# Designing a nanobody against ThiS

The target is the thiamine biosynthesis protein ThiS from Pseudomonadota, possibly a single domain of it. The site spans several strands, their neighbouring loops, a helix residue and the C-terminal tail.

Target sequence: MKTSIVLFGALREADASGAVELDVPAGSTMAELRELLVAHLAAQAPQVSAGLVRRCAFATDEEILHNHRKVPAGVALAVLPPVSGG

Starting nanobody: EVQLVESGGGVVQPGGSLRLSCAASGFTFSKYDMHWVRQAPGKGPEWVSSILVAMNIRLYADSVKGRFTISRDNSKNTLYLQMNSLRPEDTALYYCARTPAGAGFPGPGGRDFDYSSQGTLVTVSS

Modelled complex:
């Protein structure tokens, strides 16, 4: 299925459109989506570190999607880098 | 000059409700993501809730989800936090903060805010 991911913060430089679209196998978890995004950005925007992507939160407009959650169908997701914490 | 000024703090019994307001001035309020953060005595800052401009996202820490509601009124340049079913562990100094729209997500312990207010004390005690 096609999944749209809106890029926040430093991730916005990875794609001029401000979002990426990934083909995600049905039934994938959010952990699996994260690694698909890491792989996609490694090819397209190598200046974006895999470590940054692995520290990001994924969310819909209503909730954070933790790693074991299934990737929801038919909704855009946000990938939210951490604002620096101490 | 950028200002964020909170109000609505006070003393309330467990199970009670309070509504916090954060009045903004000196900047284009609608262009900023807004956040509530709290700091309990002897602890570091704890992110509570965020309202993000892009995708109209509203997020909450697990500890407050279902009890607190973040909202904003751009015509009044005001951010709100409705706090219901308050517990003694919600006792803290609550402050609001801003980040440029789309900058990211503060998460637990977030500190990279563009500007933060001074805070209003909420005490939940029997």
């Amino acid at each position: 299925m096609k999944t749209s991911i809106v890029l926040f913060g430093a991730l916005r430089e990875a794609d001029a459109s401000g979002a990426v679209e990934l083909d995600v196998p049905a039934g994938s978890t959010m952990a699996e989506l994260r690694e698909l995004l890491v792989a996609h950005l490694a090819a397209q925007a190598p200046q974006v570190s895999a470590g940054l992507v692995r520290r990001c939160a994924f969310a819909t407009d209503e909730e954070i999607l933790h790693n074991h959650r299934k990737v929801p169908a038919g909704v855009a997701l946000a990938v939210l880098p951490p604002v620096s914490g101490g | 000059e950028v200002q964020l000024v909170e109000s609505g703090g006070g003393v309330v019994q467990p199970g009670g409700s309070l509504r916090l307001s954060c009045a903004a001035s000196g900047f284009t309020f609608s262009k900023y993501d807004m956040h509530w953060v709290r700091q309990a005595p002897g602890k570091g800052p704890e992110w509570v809730s965020s309202i993000l401009v892009a995708m109209n996202i509203r997020l909450y820490a697990d500890s407050v989800k279902g009890r607190f509601t973040i909202s904003r009124d751009n015509s009044k340049n005001t951010l709100y936090l409705q706090m219901n079913s308050l517990r003694p562990e919600d006792t803290a100094l609550y402050y609001c903060a801003r980040t440029p729209a789309g900058a990211g997500f503060p998460g637990p312990g977030g500190r990279d805010f563009d500007y933060s207010s001074q805070g209003t004390l909420v005490t939940v005690s029997s």

All structures and outcomes here come from computation, and none has been measured in an experiment. Numbering runs sequentially along each chain, without an antibody scheme. Target residues are always identified as such, and all others belong to the binder. Each design is made from, and compared with, the best one so far, called the baseline.

At the start, Met55 lies against target Val6, Ala76, Leu77 and Ala78. Residues 57 to 59 follow the acidic loop around target Asp61, and Lys65 forms a salt bridge with target Glu63. Phe105 covers target Ala57, Ile64 and Leu80, while its backbone hydrogen-bonds to target Pro81 and Val83.

## The acidic loop and the base of the tail

What happens with arginine in place of Leu59 and tyrosine in place of Gly104? The design is a far poorer predicted binder. In the baseline, Leu59 rests on target Glu63 and Ile64, and Gly104 grazes target Phe8, Gly9, Pro81 and Val83. The variant cannot be placed reliably, so lost nonpolar packing and crowding by the new ring both remain possible causes.

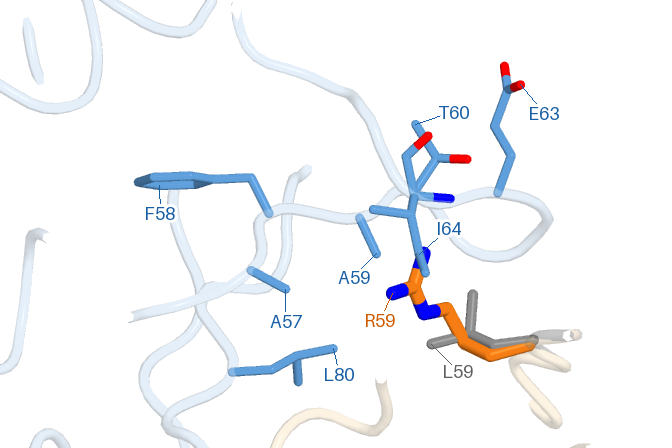
Arginine in place of Leu59, overlaid on the baseline pose near target Glu63 and Ile64, with the old side chain gray, the new one orange and target residues blue. Throughout, dashed lines are the polar contacts of just the one model drawn; the discussion ignores those that don't recur across predictions.

How does glutamate in place of Ile57 fare? Computed binding goes down sharply. Ile57 lies against target Asp61, and the variant has no dependable pose. A negative charge may be repelled here by target Asp61, Glu62 and Glu63.

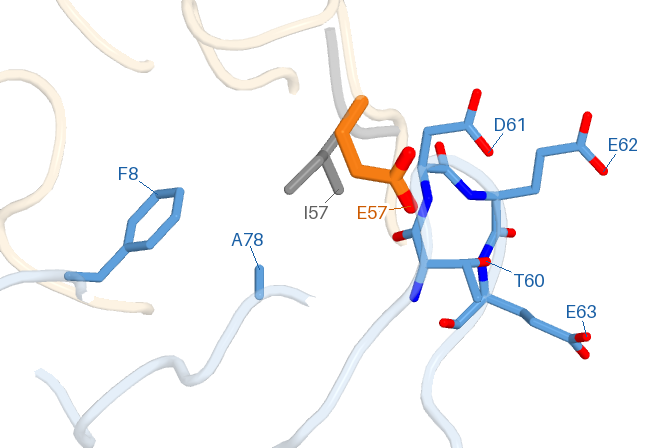
Glutamate in place of Ile57, overlaid on the baseline pose near target Asp61, Glu62 and Glu63.

What does leucine in place of Ala103 do? Predicted binding is about the same, and alanine stays. Alanine brushes target Gly9 and Pro81. Leucine also reaches target Phe8 and Val83, but apparently too lightly to bury much of its added surface.

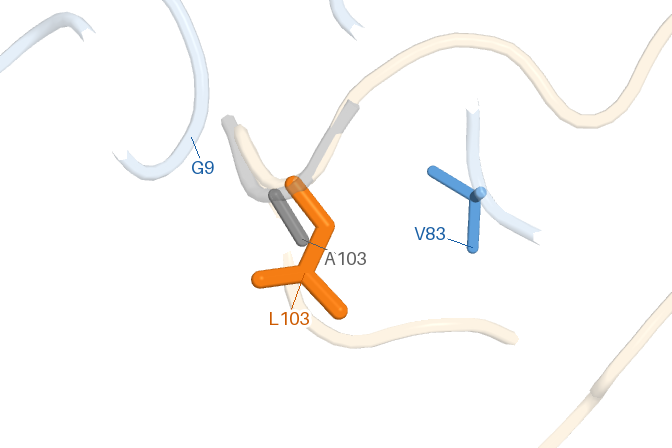
Leucine in place of Ala103, beside target Gly9 and Val83.

What follows from phenylalanine in place of Gly104 and serine in place of Arg111? The pair is expected to reduce affinity greatly. Gly104 sits near target Phe8 and Pro81, while Arg111 only skims target Ser84. The ring may lack room, but no trustworthy complex emerges and the edits' effects cannot be separated here.

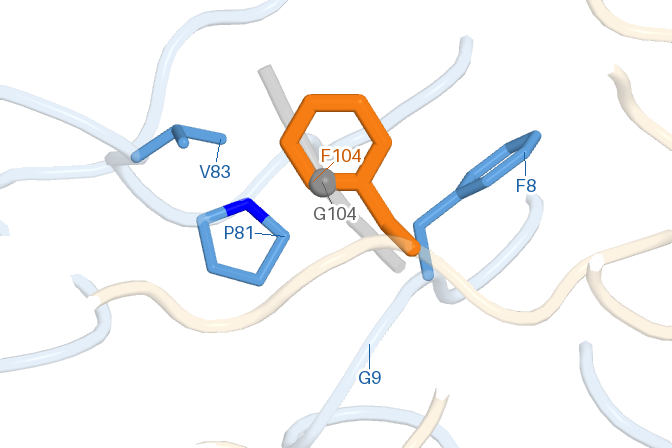
Phenylalanine in place of Gly104, among target Phe8, Gly9, Pro81 and Val83.

Does threonine in place of Asn56 matter? The design is predicted to bind worse, and its placement is uncertain. Asn56 hardly touches target Asp61, so the contacts do not explain the loss.

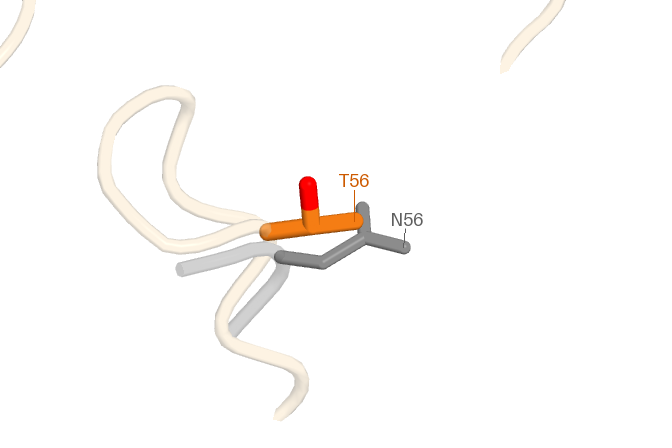
Threonine in place of Asn56, with no target residue close enough to draw.

## The surface around target Phe8

What comes of lysine in place of Ala54? The edit is predicted to boost binding and enters the baseline. Alanine contacts target Phe8, whereas lysine lies along both target Val6 and Phe8 and hydrogen-bonds to the backbone of target Leu7. Its long hydrocarbon stem and polar tip seem to suit a strand offering both nonpolar side chains and an accessible backbone. Elsewhere, Trp47 gains contact with target Ile64.

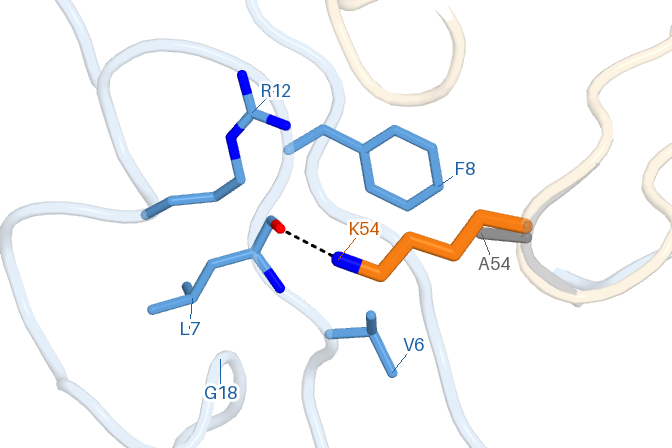
Lysine in place of Ala54, beside target Val6, Leu7 and Phe8.

How about leucine in place of Gly102? Computed binding goes down. Leucine keeps the backbone hydrogen bond to target Gly9 and adds packing against target Phe8 and Arg12, but Lys54 loses its bond to target Leu7. The new contacts may be worth less than the one they disturb.

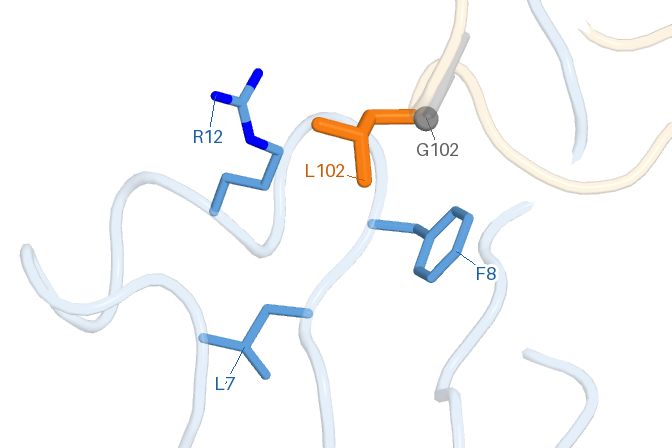
Leucine in place of Gly102, near target Leu7, Phe8 and Arg12.

What is the effect of tyrosine in place of Ile57? This is a much poorer predicted binder. Ile57 fits between target Phe8 and Asp61 in the current baseline, and the variant finds no convincing position. Taken with the glutamate result, this suggests a preference for a compact nonpolar side chain.

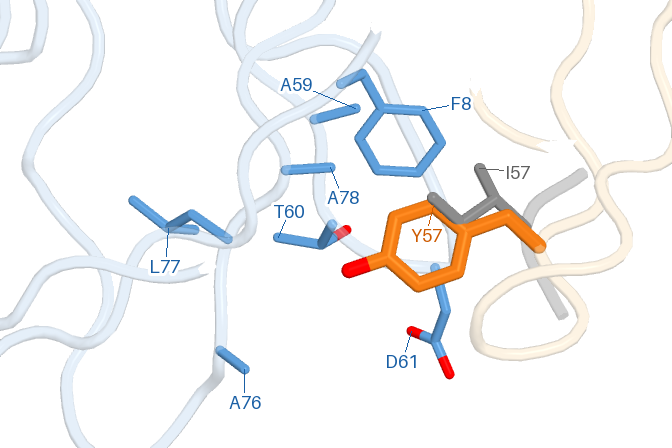
Tyrosine in place of Ile57, near target Phe8, Asp61 and Ala78.

What do glutamine in place of Ala103 and tryptophan in place of Gly104 do together? They are predicted to diminish binding. Glutamine, like alanine, makes only glancing contact. Tryptophan goes well beyond glycine, pressing on target Leu80, Pro81 and Val83 and hydrogen-bonding to that proline's backbone. However, Phe105 gives up target Ala57, Ile64 and Leu80 for target Val83, so the large ring may be displacing its neighbour.

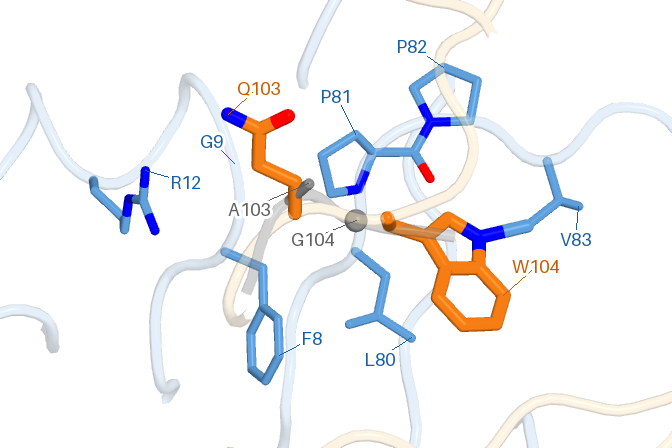
Glutamine in place of Ala103 and tryptophan in place of Gly104, near target Gly9, Arg12, Leu80, Pro81 and Val83.

Where does valine in place of Met55 lead? Computed binding falls steeply. Methionine stretches across target Val6, Ala76, Leu77 and Ala78. Valine is also hydrophobic, but probably too short and branched to cover that patch, although there is no reliable pose to check this against.

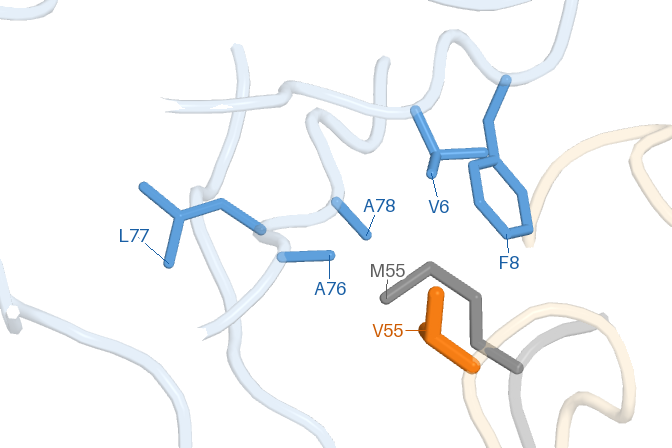
Valine in place of Met55, near target Val6, Ala76, Leu77 and Ala78.

How do histidine in place of Lys54 and valine in place of Ala103 compare with the baseline? The design is predicted to bind worse. Histidine retains packing against target Val6 and Phe8 but lacks the hydrogen bond to target Leu7, while valine adds only a faint touch on target Val83. The missing bond is a plausible cause, though neither edit is tested alone.

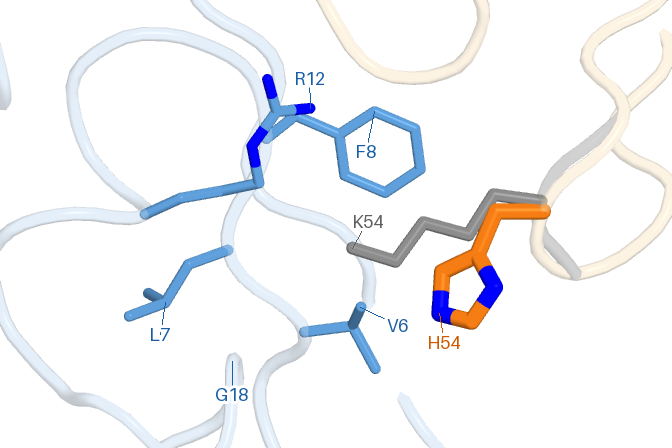
Histidine in place of Lys54, beside target Val6, Leu7 and Phe8.

## Beside target Asp61 and Val83

What results from glutamine in place of Arg58 and arginine in place of Pro106? A large reduction in affinity is expected. Arg58 pairs backbone to backbone with target Asp61, and Pro106 lightly meets target Val83. The variant's binding mode is unresolved. Either edit might alter the local backbone, for example by removing proline's rigidity.

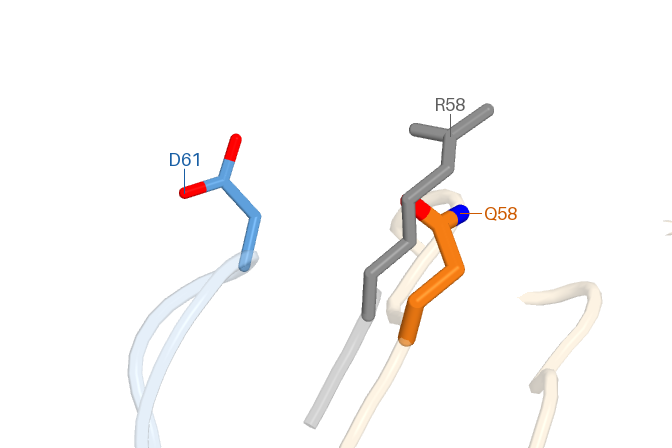
Glutamine in place of Arg58, beside target Asp61.

What does phenylalanine in place of Gly104 do alone? The design is predicted to bind far worse. The ring only grazes target Pro82 and Val83, while Trp47, Leu52 and Leu59 lose their packing against target Ile64, Leu80 and Ala59, respectively. Every design with an aromatic residue here falls behind, suggesting that the loop needs glycine's small size or backbone freedom.

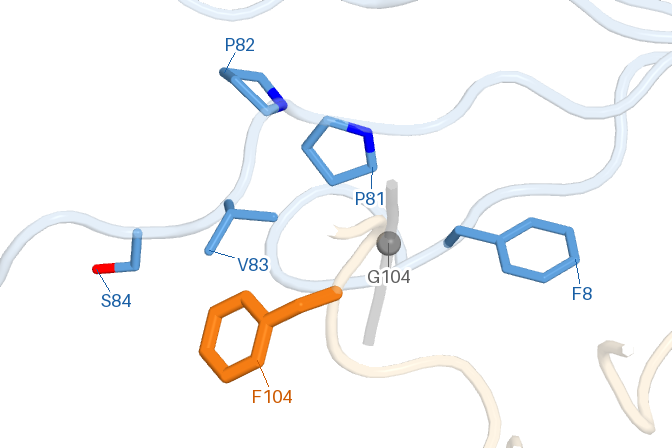
Phenylalanine in place of Gly104, near target Pro81, Pro82 and Val83.

And lysine in place of Asn56? Computed binding is essentially unchanged, so asparagine remains. Both residues just reach target Asp61, and the positive charge yields no salt bridge. Since lysine is tolerated, threonine's earlier cost may reflect its branching close to the backbone.

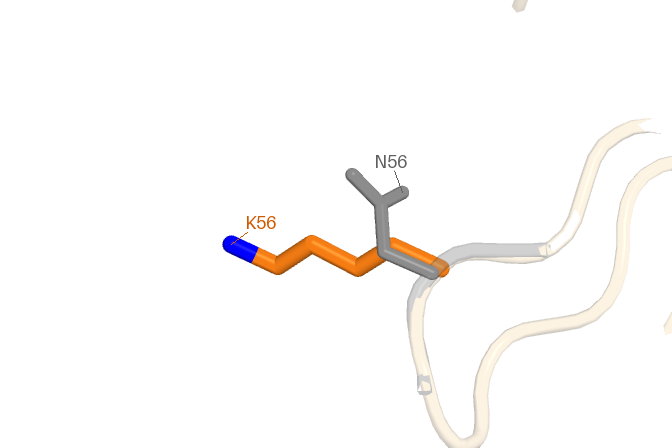
Lysine in place of Asn56, with no target residue near enough to show.

## The patch around target Leu80 and the tail

What happens with leucine in place of Phe105? The design is a far better predicted binder and becomes the baseline. Leucine keeps the contact with target Leu80 and the backbone bonds to target Pro81 and Val83, but gives up the ring's packing against target Ala57 and Ile64. The contacts alone do not explain the gain. Perhaps the smaller side chain lets the loop settle with less strain.

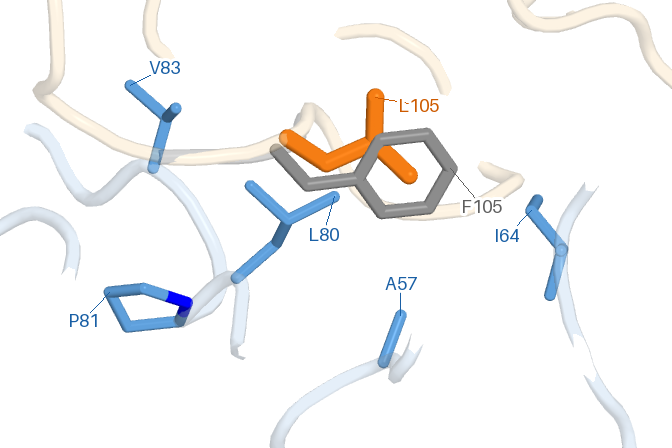
Leucine in place of Phe105, among target Ala57, Ile64 and Leu80.

How does tyrosine in place of Leu105 perform? It is expected to reduce affinity. Tyrosine preserves the backbone bonds and reaches target Ala57 and Ile64, as phenylalanine does, while Met55 loses contact with target Phe8. An aromatic ring here seems to touch more of the target yet fit less comfortably.

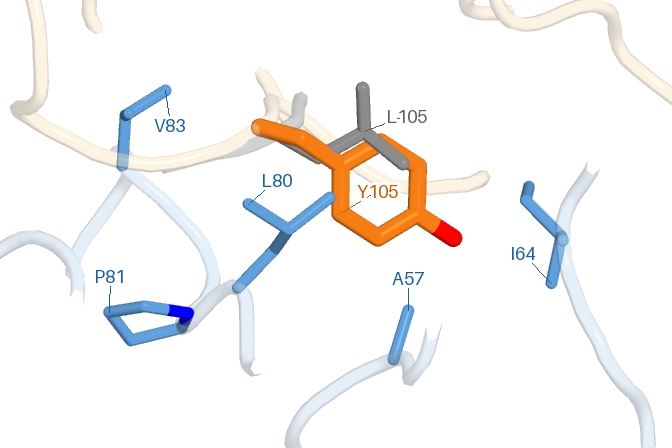
Tyrosine in place of Leu105, among target Ala57, Ile64 and Leu80.

What about glycine in place of both Ala103 and Asp112? Computed binding goes up, and both edits join the baseline. Position 103 remains in light contact. Asp112 rests against target Val83 and Ser84, whereas Gly112 merely skims the tail, and Pro106 now settles onto target Val83. Trimming the loop may help it fit the tail, but neither edit can be credited separately.

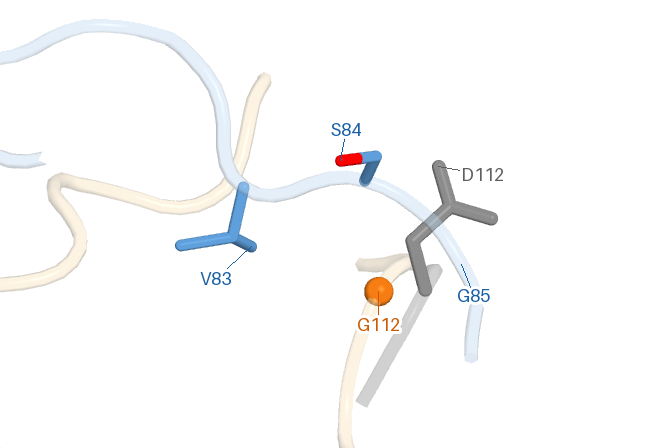
Glycine in place of Asp112, near target Val83, Ser84 and Gly85.

What does valine in place of Leu105 bring? It is predicted to diminish binding greatly. Valine retains target Leu80 and the backbone bonds but misses target Ile64, which leucine reaches in this baseline. The binder's Asp62 also loses its hydrogen bond to target His66. Valine appears too short for a space where the aromatic rings appear too bulky.

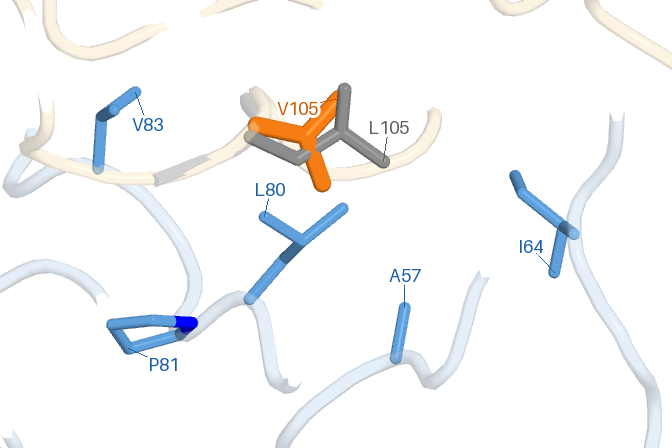
Valine in place of Leu105, near target Ile64, Leu80 and Pro81.

Does lysine in place of Arg111 change anything? Predicted binding holds about level, and arginine is kept. Both side chains are positively charged and only brush target Val83, so the interface probably sees little difference.

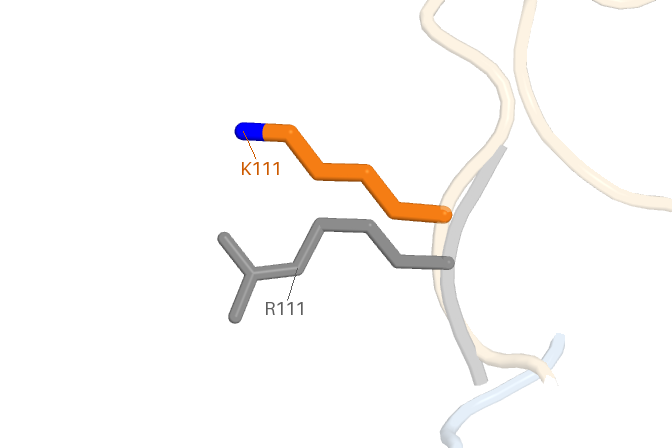
Lysine in place of Arg111, with no target residue within drawing distance.

## The whole interface

The best design has lysine in place of Ala54, leucine in place of Phe105, and glycine in place of both Ala103 and Asp112. It is predicted to bind far better than the start, and its interface is modelled with confidence.

Final sequence: EVQLVESGGGVVQPGGSLRLSCAASGFTFSKYDMHWVRQAPGKGPEWVSSILVKMNIRLYADSVKGRFTISRDNSKNTLYLQMNSLRPEDTALYYCARTPAGGGLPGPGGRGFDYSSQGTLVTVSS

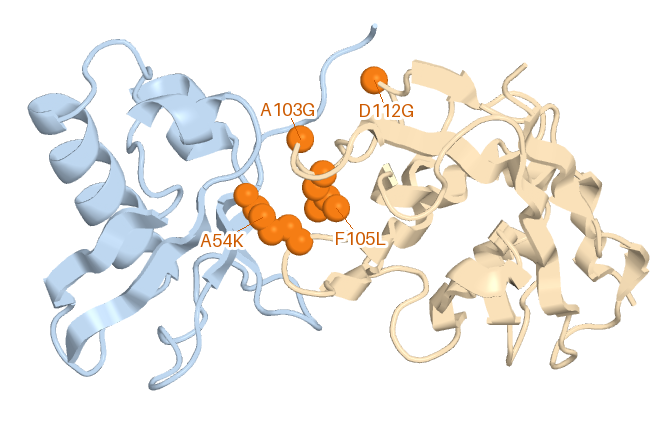
The final complex, with the target pale blue, the binder pale orange and the side chains that differ from the start as orange spheres.

On the strands around target Val6 and Ala78, the predictions favor long, flexible side chains: lysine at 54, which both packs and bonds to the target backbone, and methionine at 55. Along the acidic loop, they favor keeping the nonpolar Ile57. Beside it, the backbone bond of Arg58, the packing of Leu59 and the salt bridge of Lys65 all persist, though none is tested in isolation.

At target Ile64 and Leu80, the predictions favor a medium-sized aliphatic residue, leucine, at 105, accompanied by Trp47 and Leu52. Backbone hydrogen bonds from Gly102 and Leu105 anchor this binder loop. Glycine is preferred at 102 and 104, and as a pair at 103 and 112.

The edits to avoid, by these predictions, are aromatic rings at 57, 104 or 105, glutamate at 57, leucine at 102, valine at 55 or 105, and threonine at 56. Extra contacts alone are a poor guide on this target, because a larger side chain can gain them while its neighbours lose theirs.